# An antibody Fv against thioredoxin, step by step

Our starting design was an antibody Fv, with heavy (HC) and light (LC) chains, set against thioredoxin.

Target: MKRVRNPVIKKPVEITENTFNDFITRKKYAIIDCWAAWCMPCRIIAPSIEKIAEEYGDKVAVGKLDVDKNRGIASKFGIMSIPTVLFFRDGHLVDNIIGAVPKHVLEEKLKQVMG

Starting design: VH: QVQLQQSGPELVRPGVSVKISCKGSGYTFEYYAIHWVKQSHAKSLEWIGVFFIYVDKANYNQKFKGRATMTVDKSSSTAYMELARLTSEDSAIYYCARSDGYNMFSLRLDYWGQGTSVTVSS VL: DIVLTQSPASLAVSLGQRATISCRASESLSKLGYNFLNWFQQKPGQPPKLLISAASKLESGVPARFIGSGSGTDFSLNIHPVEEDDTAMYFCQQNLSDTFTFGGGTKLEIK

The two are predicted to dock like this:
């Protein structure tokens, strides 16, 4: 008898330096919200990232990276301001959005990356 | 050149609301944020909140949440702040100010309106 | 809320001398190598004018005799040499937390 899955509401996954490489390769596409707890504009876009996780979570790995706690990753990708949203394809960074933007702008970029 | 033009002085009775306008010109209004700041007779400055126009979101100082309402009309490049249930403690000059960009390192109050005097008298 | 304590509340300085205004924050304003502390000048009947951002970055059109410094919780504004036009209120302001706050202000007079 096939096991019936419970409905799962997809949410952004907390990423650390130890989980980063696995996260960006677990699906063909990944999006990472680079933020910090003290960052007001980061909290402004957080609901949009959550909605994207709900809508695209089956095809896209959606994560959040606290740059204050993960300085090495922030440095590696040259994160000079927050919020910054990183877009990955096949484990490689292919685009970003710097600053707080509306959900539809994030979606347009994501769809562009997904081709 | 960047300009923020505010509405004129208000003389009101306690318990009513006031709505102040702030019209931006000389820049792309919808890509910036508008902040509101109260300055009382003691010269103290209190930040009321910010409206991030591009993302259509507000963040309020908790002290003013529930009494202050910030809105924007993008088509007229005009921001509004309405303050409800006024008391004499609300008598002050109210400023709008903009910040450039929407990242944490660009929230600088770089241009200010001329101020709107609100006097609450019984 | 982050409390900013300015000192002195009032300062009278002879023309050509140095004025020093202190701003102390109730918690660190330094994050990721950036200082979330700004200085404003306000002349009578005018709105505040941004002088310095990021503790030490001089805003366009502001004379170099305005020097901001500090990090963490301790910041200062130095004006040297003081000129007649510098008679004003000066405010520090933090833009780190969810609620921006201002210092209580320092009145500078030229004697």
């Amino acid at each position: 008898m096939k096991r019936v899955r419970n409905p799962v509401i997809k949410k952004p996954v907390e990423i650390t330096e130890n989980t980063f490489n696995d996260f960006i390769t677990r699906k063909k596409y990944a999006i990472i919200d680079c933020w910090a707890a003290w960052c007001m504009p980061c909290r402004i876009i957080a609901p949009s990232i959550e909605k994207i996780a709900e809508e695209y979570g089956d095809k896209v790995a959606v994560g959040k990276l606290d740059v204050d706690k993960n300085r090495g990753i922030a440095s590696k990708f040259g994160i000079m301001s927050i919020p910054t949203v990183l877009f990955f394809r096949d484990g490689h960074l292919v685009d970003n959005i710097i600053g707080a933007v509306p959900k539809h702008v994030l979606e347009e970029k994501l769809k562009q990356v997904m081709g | 050149q960047v300009q923020l033009q505010q509405s004129g002085p208000e003389l009101v009775r306690p318990g009513v609301s006031v709505k102040i306008s702030c019209k931006g010109s000389g820049y792309t209004f919808e890509y910036y944020a508008i902040h509101w700041v109260k300055q009382s007779h003691a010269k103290s400055l209190e930040w009321i909140g910010v409206f991030f126009i591009y993302v259509d979101k507000a963040n309020y100082n908790q002290k003013f949440k529930g009494r202050a309402t910030m809105t924007v009309d993008k088509s007229s490049s005009t921001a509004y702040m309405e303050l409800a249930r006024l008391t004499s403690e609300d008598s002050a000059i109210y400023y709008c100010a903009r910040s450039d960009g929407y990242n944490m390192f660009s929230l600088r109050l770089d241009y200010w309106g001329q101020g709107t005097s609100v006097t609450v008298s019984s | 809320d982050i409390v900013l304590t300015q000192s002195p509340a009032s300062l009278a300085v002879s023309l050509g001398q140095r004025a020093t205004i202190s701003c102390r924050a109730s918690e660190s304003l330094s994050k990721l190598g950036y200082n979330f502390l700004n200085w404003f000048q306000q002349k009578p009947g005018q709105p505040p004018k941004l002088l310095i951002s990021a503790a030490s970055k001089l805003e366009s059109g502001v004379p170099a005799r305005f020097i901001g410094s500090g990090s963490g919780t301790d910041f200062s504004l130095n004006i040297h040499p003081v000129e007649e036009d510098d008679t004003a209120m000066y405010f520090c302001q933090q833009n780190l937390s969810d609620t921006f706050t201002f210092g209580g202000g320092t009145k500078l007079e030229i004697k």

All structures and binding outcomes here were computed, not measured. Numbering runs sequentially along each chain, rather than by an antibody scheme, and residues without HC or LC are the target's.

The light chain gathered around Trp38 and formed a salt bridge with Arg43. CDR-H2 lay across Met40, Ile44 and Ala100 to Pro102, while CDR-H3 made backbone hydrogen bonds with Ile82 and Ala100. This was our first baseline.

## 1. LC F36V and LC F100H

LC Phe36 rested against Trp38, and LC Phe100 against Met40.

I'd call this pair a heavy loser for predicted binding. The valine made no stable contact and the histidine only grazed Met40, so lost hydrophobic cover was the likely cost. We kept the baseline.

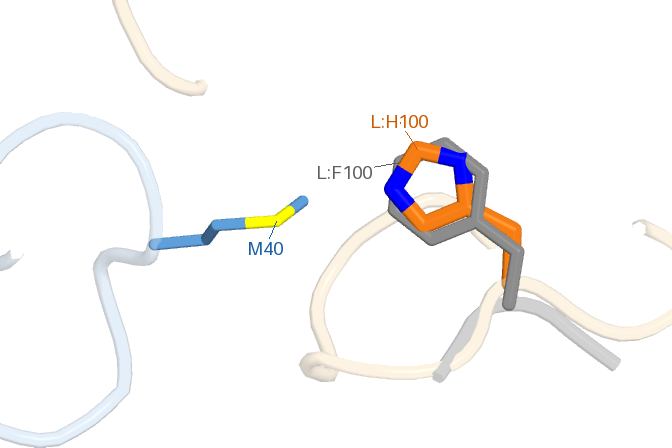
LC F100H beside Met40, with the old side chain gray, the new one orange and target residues blue. These views use one predicted model apiece and draw its polar contacts as dashes; the text goes by what most predictions agree on, which may be fewer bonds.

## 2. LC K31I and LC L32V

LC Lys31 and LC Leu32 both touched Trp38, with the leucine also reaching Val67 and Arg71.

Introducing these gave a steep decline in predicted binding, so the baseline stayed. The complex could not be modelled confidently, leaving no contacts to explain why.

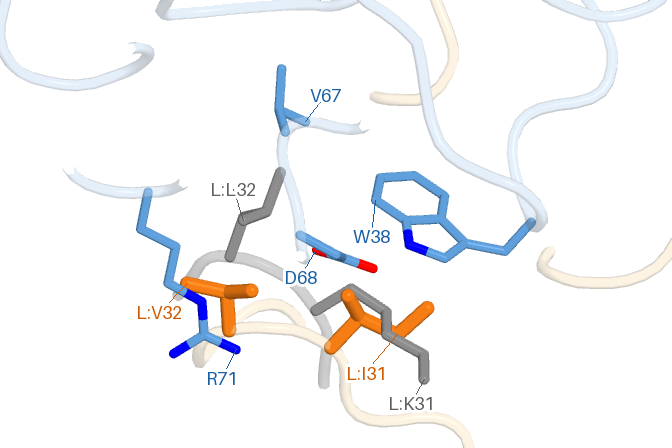
LC K31I and LC L32V with Trp38, Val67, Asp68 and Arg71.

## 3. HC V55N and LC L96K

HC Val55 lay against Ala100, Val101 and Pro102, and LC Leu96 against Trp38.

With these substitutions, the modelled complex seemed more loosely bound, and we dropped them. The asparagine touched Ile44 and hydrogen-bonded to the Ala100 and Val101 backbone, while LC Lys31 gained a salt bridge with Asp68. But the new lysine scarcely met Trp38, and polar gains perhaps could not repay the lost packing.

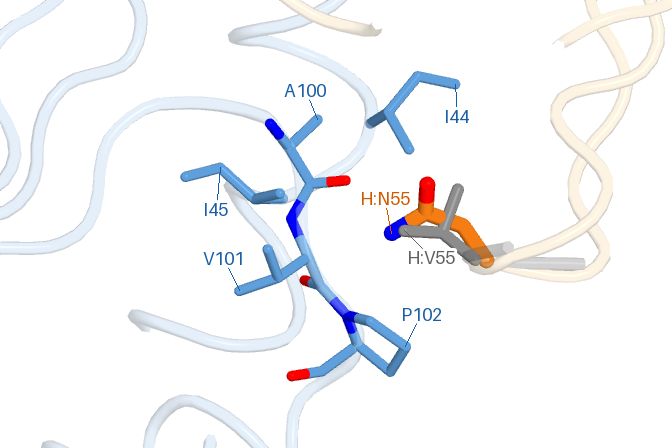
HC V55N with Ile44, Ala100, Val101 and Pro102.

## 4. HC Y102L, HC F105Q and LC K31R

HC Tyr102 held Ala100, HC Phe105 touched Trp38, Met80 and Ser81, and LC Lys31 leaned on Trp38.

The binder bearing these was predicted to stick better, and became the baseline. The leucine kept the Ala100 backbone bond and met Gly99, and the arginine stayed on Trp38. The glutamine hydrogen-bonded to the Met80 and Ile82 backbone, plausibly satisfying exposed polar groups as phenylalanine could not. LC Leu32 also traded Arg71 for Ile82. No single substitution could claim the credit.

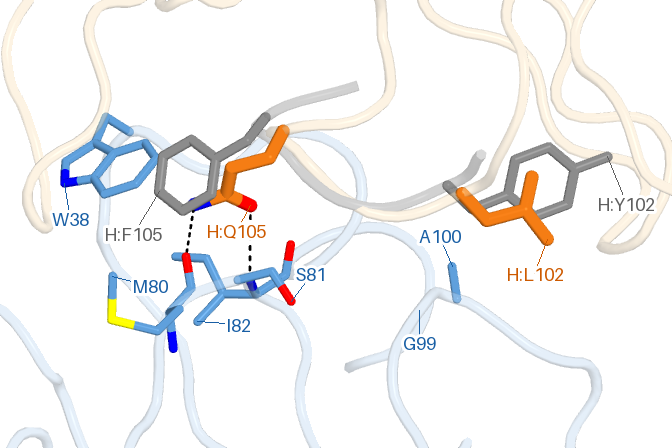
HC F105Q and HC Y102L with Met80, Ser81, Ile82, Gly99 and Ala100.

## 5. HC M104R and LC L96F

HC Met104 nestled against Trp38, Cys39 and Pro41 and bonded backbone to backbone with Ile82. LC Leu96 touched Trp38.

In this binder, the pair sharply reduced predicted binding and was discarded. Both replacements kept those contacts, though LC Leu32 lost Ile82. Burying a charge at HC 104, or crowding Trp38, may have been responsible.

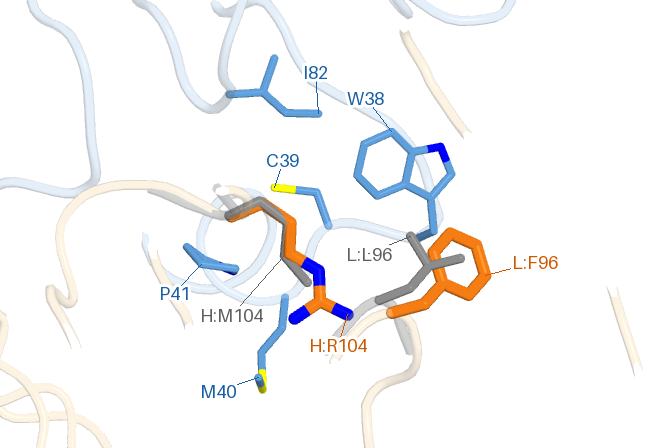
HC M104R and LC L96F with Trp38, Cys39, Pro41 and Ile82.

## 6. HC F52Y, LC L32I and LC D98S

HC Phe52 covered Met40 and Ile44, LC Leu32 touched Trp38, Val67 and Ile82, and LC Asp98 paired with Arg43.

This mutant was expected to bind less avidly than the baseline, which stood. The tyrosine and LC Phe100 lost Met40, the isoleucine lost Val67, and serine could not form the salt bridge. Any of these might have mattered.

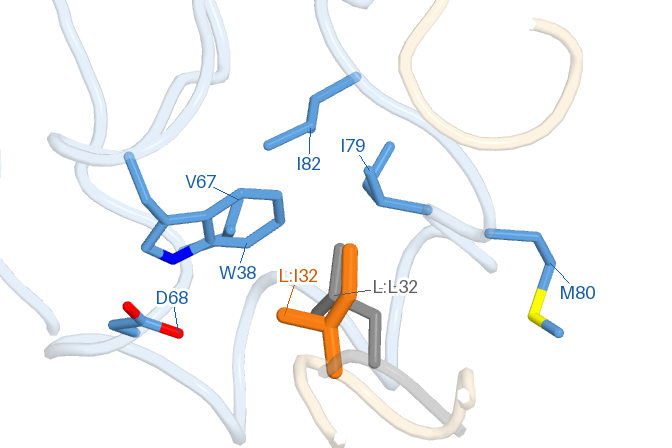
LC L32I with Trp38, Val67 and Ile82.

## 7. HC Y54V and LC L32V

HC Tyr54 lay over Val101 and Pro102, while LC Leu32 spanned Trp38, Val67 and Ile82.

I'd call these a major loss for predicted binding, and we left them behind. The HC valine retained only Pro102, the LC valine only Trp38, and HC Val55 lost Ala100. Both replacements were probably too short.

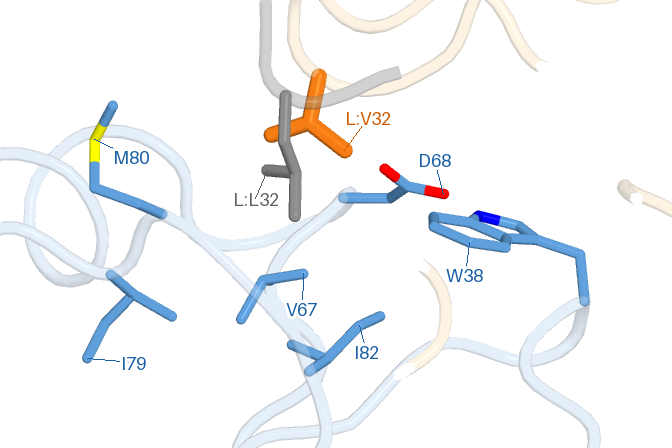
LC L32V with Trp38, Val67 and Ile82.

## 8. HC N103S and HC Q105S

Both old residues touched Ser81, and HC Gln105 bonded to the Met80 and Ile82 backbone.

Introducing two serines brought a large decline in predicted binding, and the baseline held. Each hydrogen-bonded to Ser81, but the glutamine's bonds vanished, suggesting that reaching the backbone mattered more.

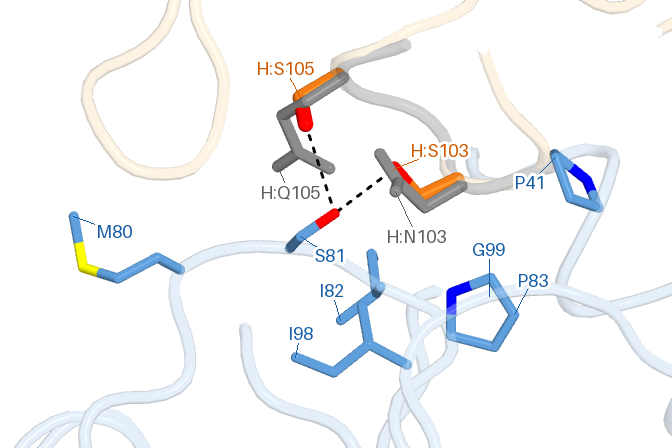
HC N103S and HC Q105S with Met80, Ser81 and Ile82.

## 9. HC N103T and LC L32M

HC Asn103 touched just Ser81, and LC Leu32 still met Trp38, Val67 and Ile82.

With these, the modelled complex seemed more tightly bound, giving a new baseline. The threonine added Ile82 and Ile98, the methionine added Ile79, and HC Met104 picked up Met40. Threonine's methyl group and methionine's flexible reach likely suited these hydrophobic neighbours.

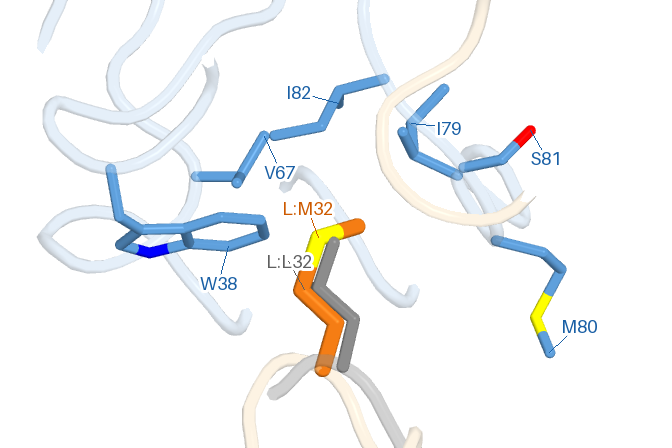
LC L32M with Trp38, Val67, Ile79 and Ile82.

## 10. HC K57I, HC L102I and LC R31F

HC Lys57 touched Ile44, HC Leu102 lay on Gly99 and Ala100, and LC Arg31 met Trp38.

This binder was predicted to stick far worse than the baseline, which we retained. HC Ile57 kept Ile44, and the phenylalanine added Val67 and Asp68. However, HC Ile102 and HC Val55 lost packing on Ala100, and HC Tyr54 and HC Val55 lost Val101. Loosening along that loop plausibly outweighed the additions.

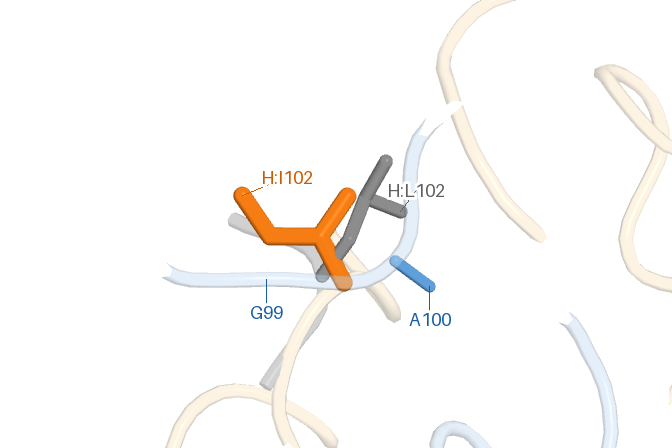
HC L102I with Gly99 and Ala100.

## 11. HC L107V, LC L96K and LC S97T

HC Leu107 sat against Pro41, LC Leu96 against Trp38, and LC Ser97 brushed Met40.

Together, these greatly reduced predicted binding and were dropped. Valine and threonine made no lasting contact, and lysine again barely reached Trp38. Met40 gained HC Val50 but lost HC Met104. Thinner packing on Pro41 and Trp38 was the probable cause.

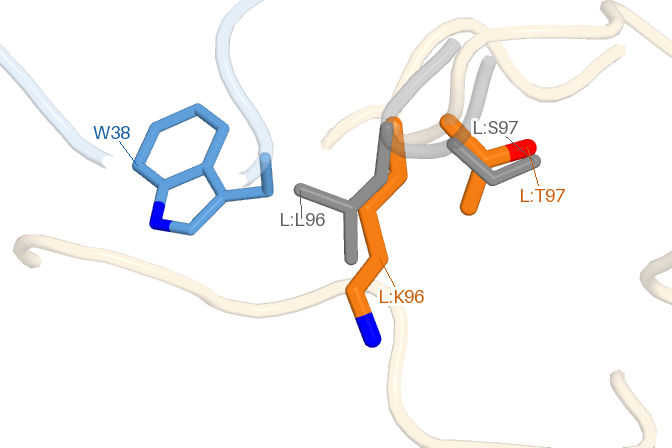
LC L96K and LC S97T near Trp38.

## 12. HC L102Y, LC F36I and LC F100Y

HC Leu102 touched Gly99 and Ala100, LC Phe36 touched Trp38, and LC Phe100 touched Met40.

This mutant was expected to bind much less avidly, so the baseline remained. The restored HC tyrosine lost Gly99 and HC Met104 lost Met40, but both LC replacements kept their partners. Such modest changes did not explain so large a drop.

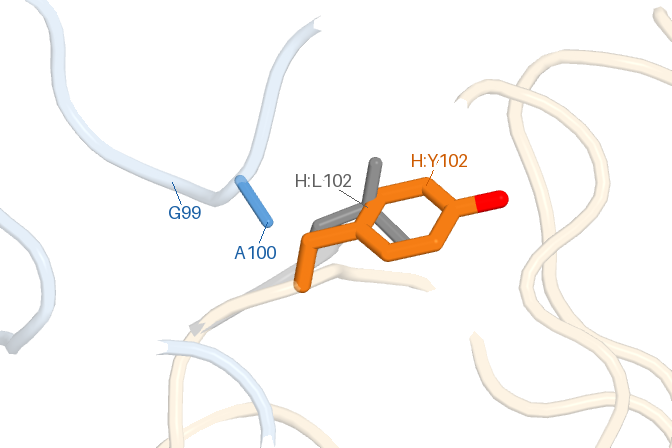
HC L102Y with Gly99 and Ala100.

## 13. HC V55F, HC M104K and LC R31I

HC Val55 touched Ile44 and Ala100 to Pro102, HC Met104 covered Trp38 to Pro41, and LC Arg31 met Trp38.

I'd call this trio a loser for predicted binding, and we set it aside. The phenylalanine added Ile45 and the isoleucine kept Trp38, but the lysine lost Met40. HC Tyr54, HC Lys57 and HC Thr103 lost Val101, Ile44 and Ile98, respectively. Added bulk may have displaced neighbours, or positive charge again suited HC 104 poorly.

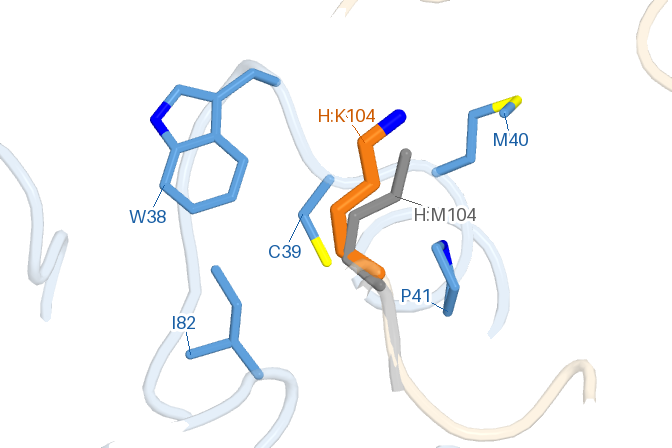
HC M104K with Trp38, Cys39, Met40, Pro41 and Ile82.

## 14. HC V50L and HC M104Q

HC Val50 only skimmed Met40, while HC Met104 covered Trp38 to Pro41.

Introducing these improved predicted binding, and they entered the baseline. The longer leucine settled onto Met40. The glutamine kept Trp38, Cys39, Pro41 and the Ile82 backbone bond, and hydrogen-bonded to the Met40 backbone. A neutral amide seemed to suit this helix end, though its contribution was not isolated.

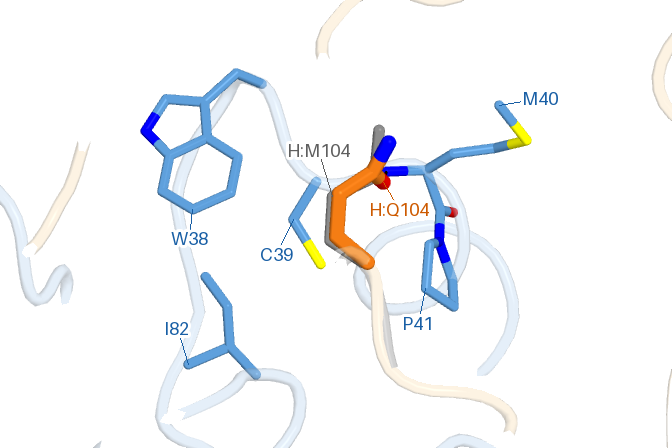
HC M104Q with Trp38, Cys39, Met40, Pro41 and Ile82.

## 15. HC L102H, HC Q104L and LC R31M

HC Leu102 lay on Gly99 and Ala100, HC Gln104 bonded to the Met40 backbone, and LC Arg31 touched Trp38.

With these, the modelled complex seemed far more loosely bound, and the baseline stayed. The methionine kept Trp38, but the histidine retained only its Ala100 backbone bond. The leucine could not hydrogen-bond to Met40, and HC Leu50 lost Met40 too. Those losses probably added up.

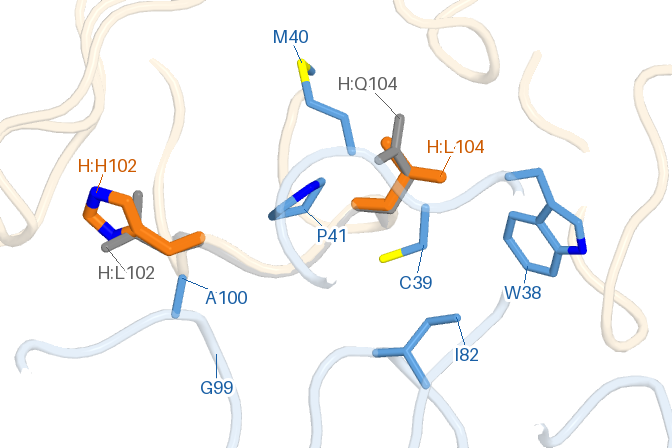
HC Q104L and HC L102H with Met40, Pro41, Gly99 and Ala100.

## What the predictions favored

The best design came from step 14, with a confidently modelled interface and far better predicted binding than the start. It carried HC V50L, Y102L, N103T, M104Q and F105Q, plus LC K31R and L32M.

Final design: VH: QVQLQQSGPELVRPGVSVKISCKGSGYTFEYYAIHWVKQSHAKSLEWIGLFFIYVDKANYNQKFKGRATMTVDKSSSTAYMELARLTSEDSAIYYCARSDGLTQQSLRLDYWGQGTSVTVSS VL: DIVLTQSPASLAVSLGQRATISCRASESLSRMGYNFLNWFQQKPGQPPKLLISAASKLESGVPARFIGSGSGTDFSLNIHPVEEDDTAMYFCQQNLSDTFTFGGGTKLEIK

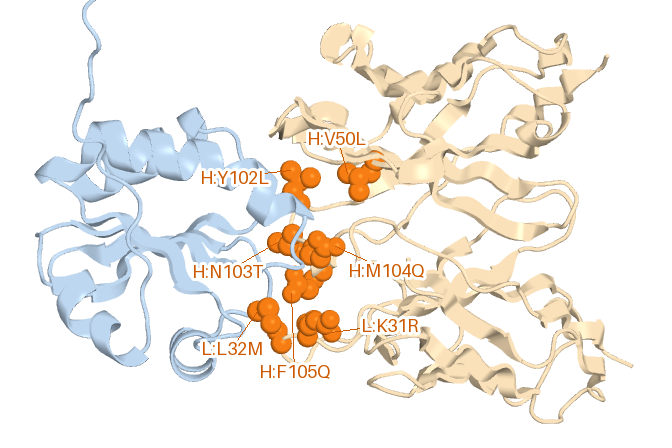
The final complex, with the target pale blue, the binder pale orange and changed side chains as orange spheres.

Substitutions always came in groups, so individual preferences remained inferences. The predictions favored hydrophobic cover on Trp38 from LC Met32, Phe36 and Leu96, and on Met40 from HC Leu50, HC Phe52 and LC Phe100. They also favored HC Tyr54, Val55 and Leu102 along Gly99 to Pro102, with HC Thr103 reaching Ile82 and Ile98.

The favored polar partners were glutamines at HC 104 and 105, long enough to bond to the target's backbone, and LC Asp98 opposite Arg43. The predictions argued against positive charge at HC 104 or LC 96, beta-branched residues at LC 32, and shortening the side chains that reached Trp38, Pro41 or Val101.